Recognition of an SCP2 domain-containing protein by a nanobody

A helical methionine stood out in the binding site, surrounded by side chains from both the framework and the loops of the binder. It belonged to the target, an SCP2 domain-containing protein from an Acidimicrobiaceae bacterium, and the binder was a 125-residue nanobody. All structures and binding effects described here were inferred by computation, not observed.

Target sequence: MHSYRWYPPFLAGPGYRGWVSIYPFLSPSWIEQARAIHDEYKDRVDQPAESLRMNVTVTGAPFTDDLVLGHIDTTNGSVVPDDGHIDGPDVSVTLPYGLARQLLVEPLPENVMIAFMTGEIEVQGDITLMMSLQDLEASPEQQALAEEVVARLMAITE

Starting nanobody: QVQLVESGGGLVQTGGSLRLSCAASGRISSNYLIGWFRQAPGKEREFVSSIIWGSGRTFYANSVKGRFTISRDNAKNTVYLQMNSLKAEDTAVYYCAAHDLRRATNVRDYRSFYWGQGTQVTVSS

Folding the sequences together gives this model.
């Protein structure tokens, strides 16, 4: 299924004007577009100071009856999800789809820690590496790039 | 190898205040999460508040945010929970807990946490 969203000309951000394709969060098409967006910025985004290899299992996705398996591996400079699980992760996380989508928008360490302590997410391994993604000592320029990437991801997210 | 001893529980009237202490013995590394869970009769153990030992970053359950304050004293290896504006629903046994965040596991697996013996807090009206 393919859906569209209207973006009027006054909306800030590169490349998004008029009708824009949108995709369910974490669907195969969403993942493909998310990686394409990240590739546009790969030469301008600094490498993270700490690496994270994290497997993610998402339950209750609306586009499938199966578990959604993904990972984040920042050793390749990417902070966006990619398909499937990897061997030897630093941490593995299981969480419901709605919470996963919320954390894309607001990945605050407080939200993650509260979800862990209340049992809303299941974590195995080094949770401090998950929290370190928020402790970037990034310049204002790098912070602006990160915000731009999130905005573009949200623009294509159903 | 962490031992936790709670103190400061007791009987208090609604609207009152109470301060709990959790004295830790043994090695507390910077990546330990120390905090409080509580359990009322017939209910499941629930998260109250926690602090990351090294950074001092604090976390609160929504039900206590604004009323409870967690803090630490590095020199005494002690964590405090200041409880203000107490309500009847705050009545519970309060447990101090410690967990190594570098080896996190499911919070429902109580064996992965270090636990104190608990201290009773009773709020009467």
């Amino acid at each position: 299924m393919h859906s569209y969203r209207w973006y009027p000309p006054f909306l800030a951000g590169p490349g998004y004007r008029g009708w824009v394709s949108i995709y369910p969060f974490l669907s195969p098409s969403w993942i493909e577009q998310a990686r394409a967006i990240h590739d546009e910025y790969k030469d301008r985004v600094d490498q993270p100071a700490e690496s994270l290899r994290m497997n993610v299992t998402v339950t209750g996705a609306p586009f499938t009856d199966d578990l959604v398996l993904g990972h984040i591996d920042t050793t390749n400079g990417s902070v966006v999800p990619d398909d499937g699980h990897i061997d030897g992760p630093d941490v593995s996380v299981t969480l419901p789809y709605g919470l996963a989508r919320q954390l894309l928008v607001e990945p605050l360490p407080e939200n993650v820690m509260i979800a862990f302590m209340t049992g809303e997410i299941e974590v195995q391994g080094d949770i401090t590496l998950m929290m370190s993604l928020q402790d970037l000592e990034a310049s204002p320029e790098q912070q602006a790039l990160a915000e731009e990437v999130v905005a573009r991801l949200m623009a294509i997210t159903e | 190898q962490v031992q936790l001893v709670e103190s400061g529980g007791g009987l208090v009237q609604t609207g009152g205040s109470l301060r709990l202490s959790c004295a830790a013995s043994g090695r507390i590394s910077s990546n330990y999460l120390i905090g409080w869970f509580r359990q009322a009769p017939g209910k499941e153990r629930e998260f109250v508040s926690s602090i990351i030992w090294g950074s001092g970053r604090t976390f609160y359950a929504n039900s206590v945010k604004g009323r409870f304050t967690i803090s630490r004293d590095n020199a005494k290896n002690t964590v405090y929970l200041q409880m203000n504006s107490l309500k009847a629903e705050d009545t519970a046994v309060y447990y101090c807990a410690a967990h190594d965040l570098r080896r996190a596991t499911n919070v429902r697996d109580y064996r992965s946490f270090y636990w104190g013996q608990g201290t009773q807090v009773t709020v009467s009206s």

Residues are numbered sequentially along each chain, not by an antibody scheme. The methionine, Met117, shared its helix with the target's Met113, Ile114 and Phe116. Beside them ran a short strand and loop, from Glu122 to Asp126, which the binder's CDR3 followed. Each edit was made to the working design, the best one up to that point, and judged against it.

1. Applied to this binder, V107H in CDR3 was predicted to be beneficial for binding. Val107 had rested against the target's Met117, whereas the histidine only grazed Glu122. The binder's neighboring Asn106, however, gave up a main-chain hydrogen bond with the target's Val123, bonded to the backbone of Phe116 and Ile121, and came to lie against Phe116. The gain may therefore have come from a reseating of the loop. The edit entered the working design.

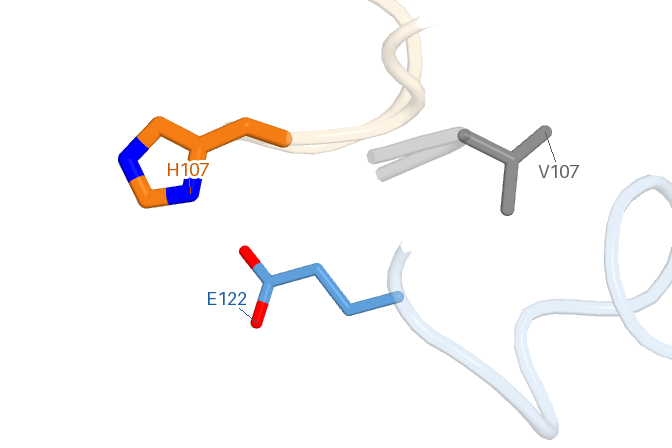
V107H near the target's Glu122, with the old binder laid onto the new pose, the old side chain gray, the new one orange and target residues blue. Only one of the repeated predictions is pictured each time, with dashes for its possible hydrogen bonds; the text counts only contacts that most of the models share.

2. With Y110K, also in CDR3, the binder was predicted to bind far less tightly. Tyr110 had hydrogen-bonded to the backbone of the target's Phe116, Met117 and Gly119, at the end of the helix. The lysine variant could not be placed reliably, so its contacts were unknown. A flexible, charged chain was plausibly a poor substitute for a flat ring in this largely nonpolar setting, and tyrosine stayed.

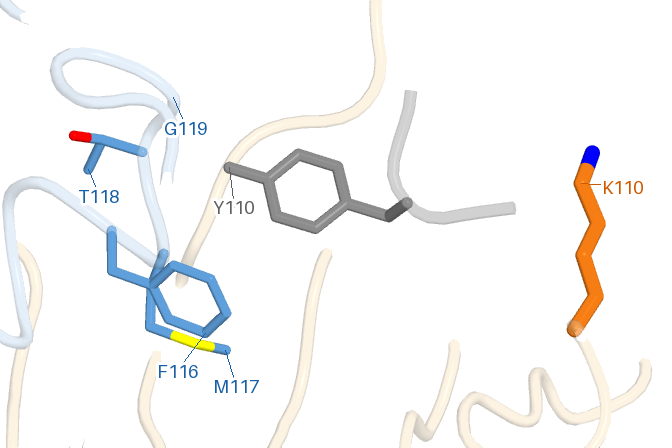
Y110K laid onto the earlier design's pose, beside the target's Phe116, Met117, Thr118 and Gly119.

3. Predicted affinity for the Y110F variant stayed about the same. Phenylalanine lacks the tyrosine hydroxyl, and the hydrogen bonds to the target's backbone disappeared, leaving the ring against Met117. This suggested that the ring mattered more than those bonds, which may only have repaid the cost of taking a hydroxyl out of water. The working design kept Tyr110.

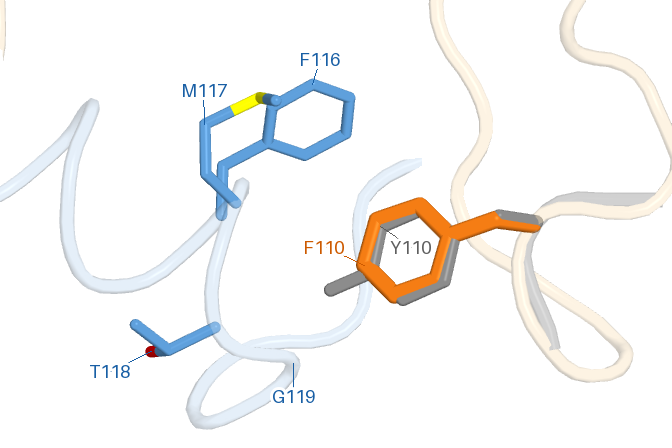
Y110F beside the target's Phe116, Met117, Thr118 and Gly119.

4. The modelled result for Y110R was a large setback. No dependable structure of the complex emerged to show what replaced the tyrosine's bonds to the target's helix end. Arginine has a planar group and ample hydrogen-bond donors, but these apparently could not make up for a long, charged chain in place of a neutral ring. The edit was discarded.

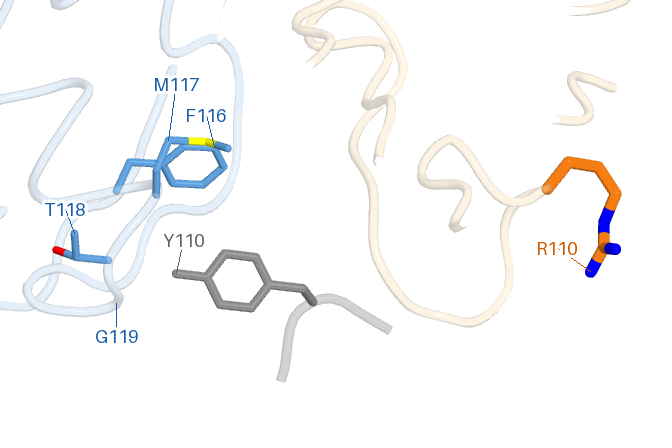
Y110R laid onto the earlier design's pose, with the target's Phe116, Met117, Thr118 and Gly119.

5. In terms of predicted binding, L101R in CDR3 was a long step backward from the working design. Leu101 had nestled among the target's Met113, Ile127 and Thr128, its main chain hydrogen-bonded to that of Ile127. The variant's position on the target was too uncertain to interpret. Burying a charge in this hydrophobic patch would probably be costly, even with the target's Asp126 nearby, and leucine was retained.

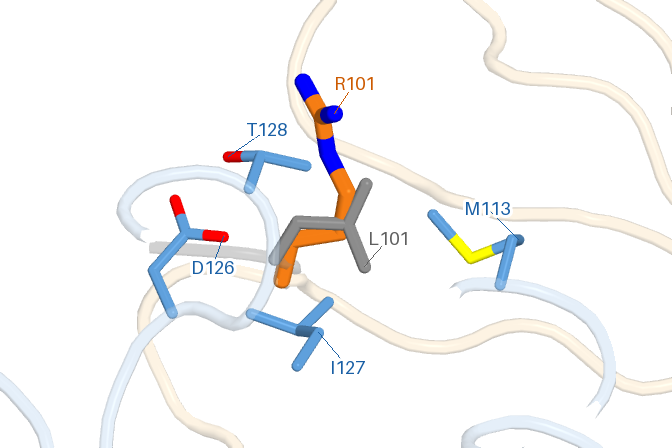
L101R among the target's Met113, Asp126, Ile127 and Thr128.

6. With the working design as the baseline, A104V in CDR3 lowered computed affinity. Valine preserved the alanine's contacts with the target's Phe116 and Ile127, as well as its main-chain bond to Gly125. It also reached Val123, while the binder's His107 settled against the target's Glu122. These added contacts did not explain the loss, although a branched side chain may have crowded a space suited to a methyl group. Alanine remained.

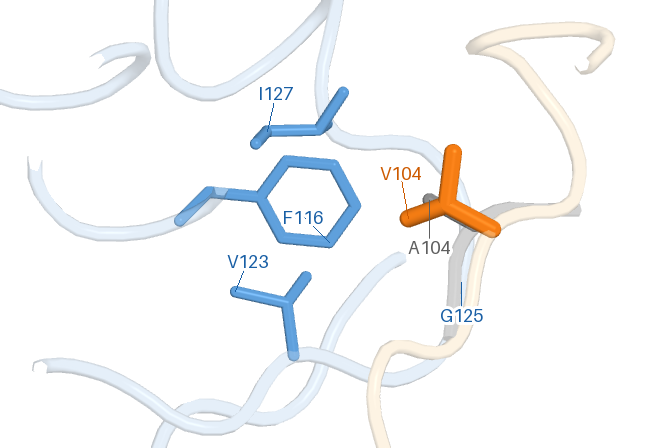
A104V with the target's Phe116, Val123, Gly125 and Ile127.

7. The CDR2 edit F59V was predicted to benefit binding. In the working design, Phe59 had lain against the target's Glu110 and Met113, and valine touched both of these along with Ile114. Elsewhere, the binder's Asn31 took up contact with the target's Thr128 as Leu101 lost it. A compact, branched side chain perhaps fitted the helix surface more closely than a broad ring. The edit was carried forward alongside V107H.

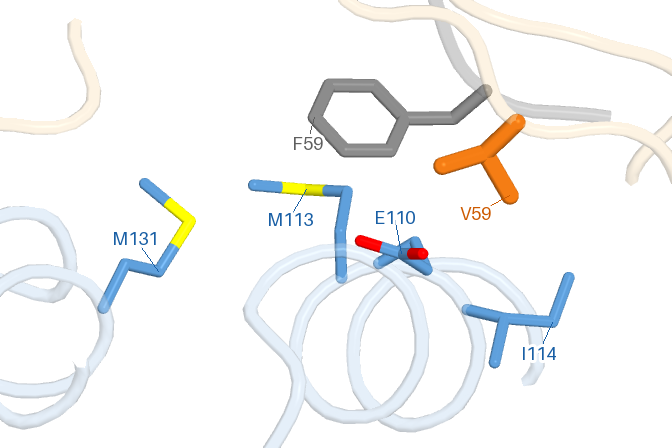
F59V with the target's Glu110, Met113, Ile114 and Met131.

8. With T105L in CDR3, the binder appeared in the predictions to hold the target much less tightly. Thr105 had formed a hydrogen bond with Gln124 on the target's strand, and the leucine variant yielded no trustworthy binding arrangement. Leucine is larger and has no hydroxyl, so lost bonding, added bulk or both could have been responsible. Threonine was kept.

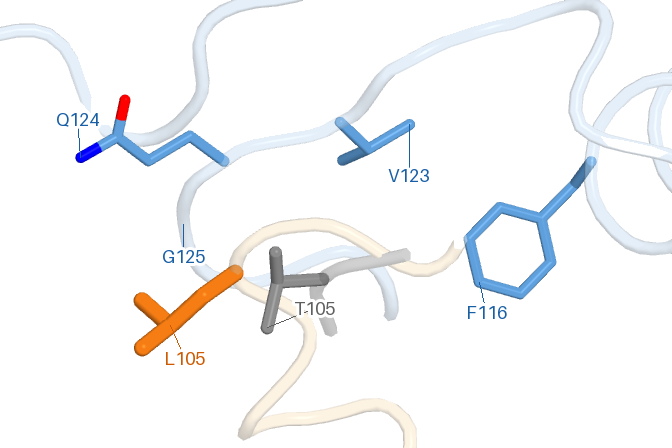
T105L beside the target's Phe116, Val123, Gln124 and Gly125.

9. Predicted affinity for the V59M variant went down sharply. Methionine still met the target's Met113 and Ile114 but no longer touched Glu110, and the binder's Leu33 lost its contact with Met113. Since phenylalanine had also fared worse than valine, shape seemed to count for more here than hydrophobicity alone, though these small contact changes hardly accounted for so large a drop. Val59 stayed.

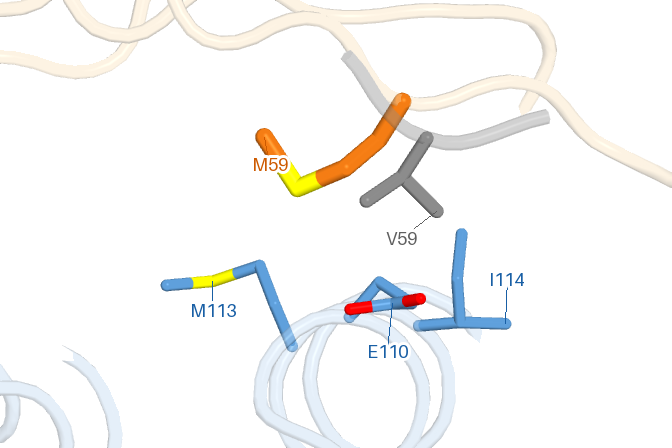
V59M against the target's Glu110, Met113 and Ile114.

10. The computed outcome for N106Y in CDR3 was a major setback. Asn106 had lain against the target's Phe116 and hydrogen-bonded to the backbone of Phe116, Ile121 and Val123. Tyrosine instead leaned on Glu122, with only a main-chain bond to Val123. The binder's Tyr110 also lost its bonds to the target's Phe116 and Gly119. The ring was probably too large for the niche between helix and strand, and the edit was dropped.

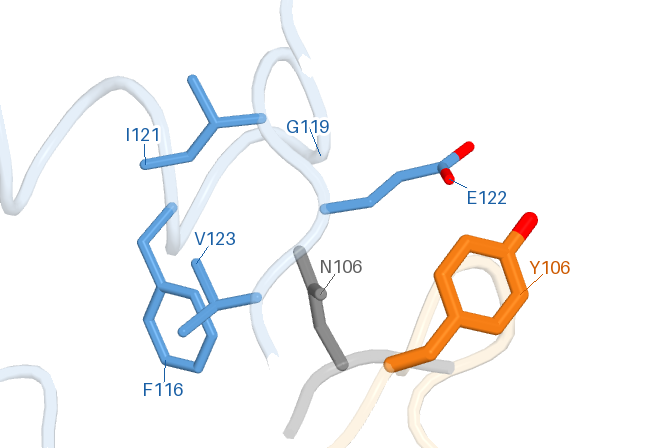
N106Y with the target's Phe116, Gly119, Ile121, Glu122 and Val123.

11. For predicted binding, N106S was a step backward from the working design. Serine stayed against the target's Phe116 and bonded to the backbone of Val123 through both its side chain and its main chain. The links to the backbone of Phe116 and Ile121 were gone, however, as was the bond from the binder's Tyr110 to Phe116. Serine seemed to fit the niche but to be too short to bridge it as an amide could. Asparagine was retained.

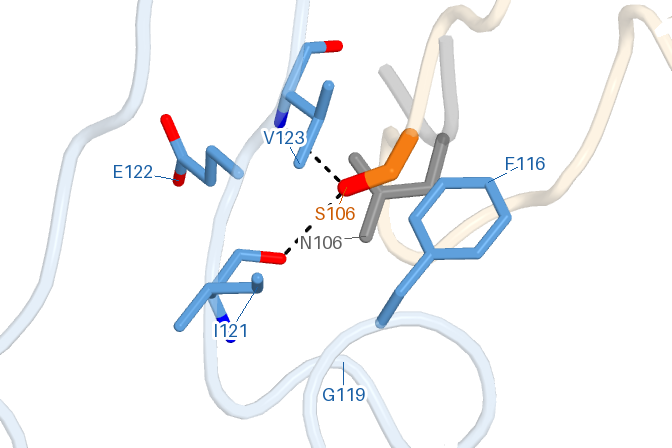
N106S with the target's Phe116, Gly119, Ile121, Glu122 and Val123.

12. Measured against the working design's prediction, Y110D lowered expected affinity. Tyr110 had been resting against the target's Met117 as well as bonding to the helix end, whereas aspartate found no lasting partner. The binder's Phe113 parted from the target's Phe116 and Met117, although its Arg57 gained contact with the target's Pro109. A short carboxylate could neither cover the methionine nor donate hydrogen bonds to backbone carbonyls, which probably explained the loss. The edit was not kept.

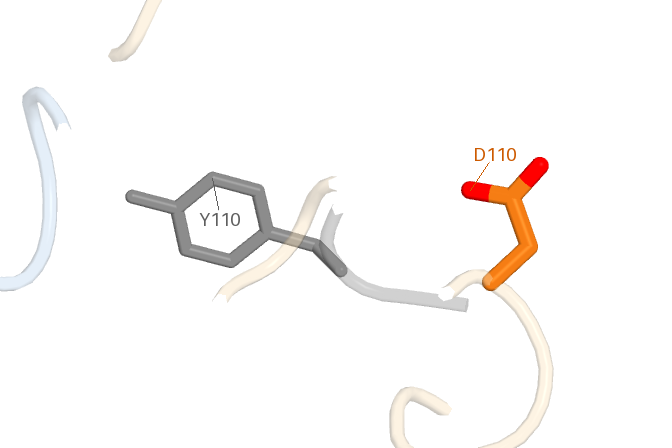
Y110D with the old binder laid onto the new pose, where no target residue is close enough to be drawn.

13. Applied to this binder, Y110L was predicted to be detrimental. Leucine made none of the tyrosine's hydrogen bonds and only brushed the target's Met117, while the binder's framework residue Phe47 lost contact with the target's Thr118. Because phenylalanine had been tolerated, the likely shortfall was the reach and flat face of an aromatic ring. Tyrosine again remained.

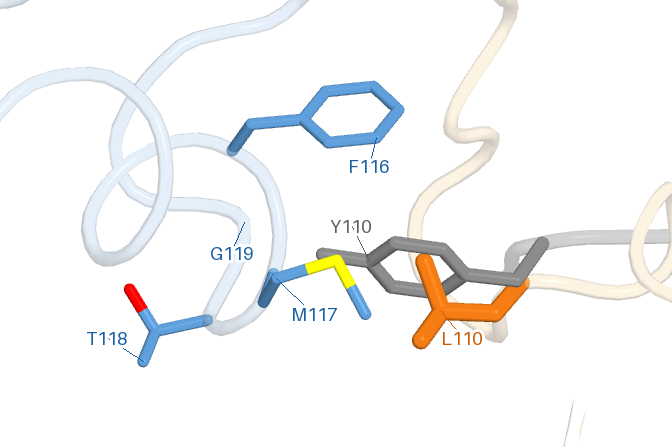
Y110L beside the target's Phe116, Met117, Thr118 and Gly119.

14. With N31S in CDR1, the binder was expected to bind about as tightly as before. Asn31 had touched the target's Thr128, and the shorter serine made no persistent contact. That touch evidently contributed little, as is common for polar residues at the rim of an interface. The working design was unchanged.

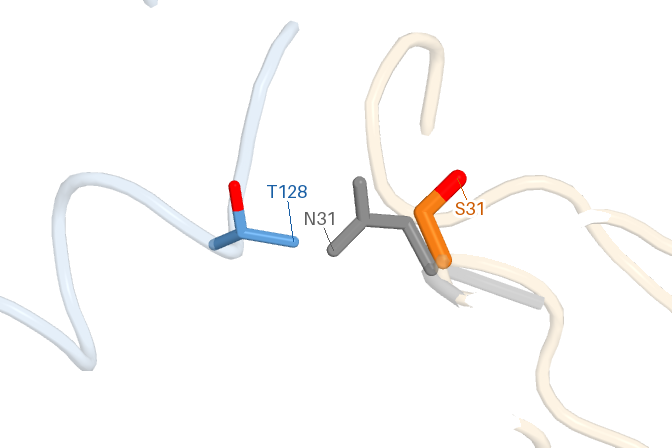
N31S near the target's Thr128.

15. Predicted affinity for the T105Y variant fell steeply. Tyrosine lay against the target's Gln124 without the hydrogen bond that threonine had made. The binder's Tyr110 also lost its bond to the target's Phe116 and its contact with Met117. Together with the leucine result, this suggested that the position needed a small polar side chain, and that bulk disturbed the loop farther along. Thr105 was retained.

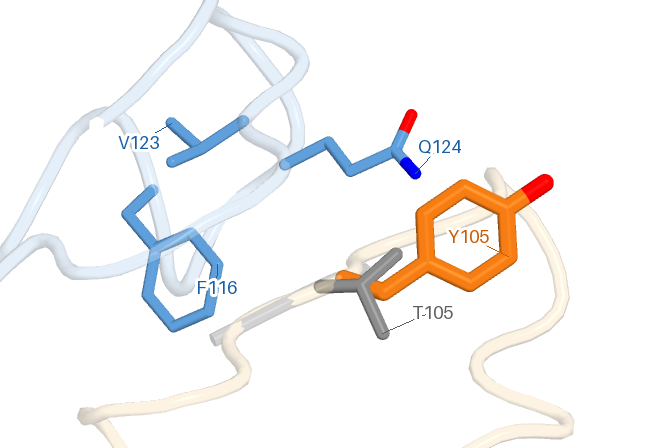
T105Y beside the target's Phe116, Val123 and Gln124.

The best design overall carried V107H and F59V. It was predicted to bind better than the starting nanobody, and its interface was modelled with confidence.

Final nanobody: QVQLVESGGGLVQTGGSLRLSCAASGRISSNYLIGWFRQAPGKEREFVSSIIWGSGRTVYANSVKGRFTISRDNAKNTVYLQMNSLKAEDTAVYYCAAHDLRRATNHRDYRSFYWGQGTQVTVSS

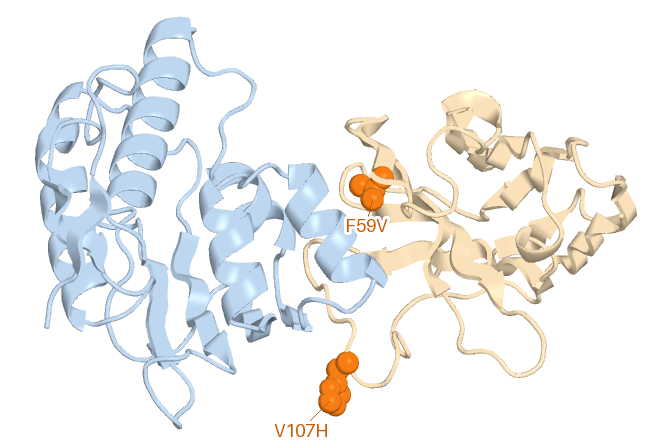
The whole final complex, with the target pale blue, the binder pale orange and the side chains that differ from the start shown as orange spheres.

The predictions favored a binder that covered the target's hydrophobic helix while following its strand with closely fitted residues. The binder's Leu33, Phe37, Phe47 and Phe113 surrounded the target's Met117, though none was varied. Beside them, binder position 110 needed an aromatic ring, either tyrosine or phenylalanine. Compact valine at 59 suited the target's Met113 and Ile114, and leucine at 101 suited the patch between Met113 and Ile127.

Along the strand, the predictions favored alanine at binder position 104, threonine at 105 to bond with the target's Gln124, and asparagine at 106 to bridge backbone groups of helix and strand. Histidine was preferred to valine at 107, probably for an indirect reason, and position 31 accepted serine. The choices to avoid were charged or aliphatic side chains at 110, arginine at 101, phenylalanine and especially methionine at 59, added bulk from 104 to 106, and a side chain at 106 too short to span its niche.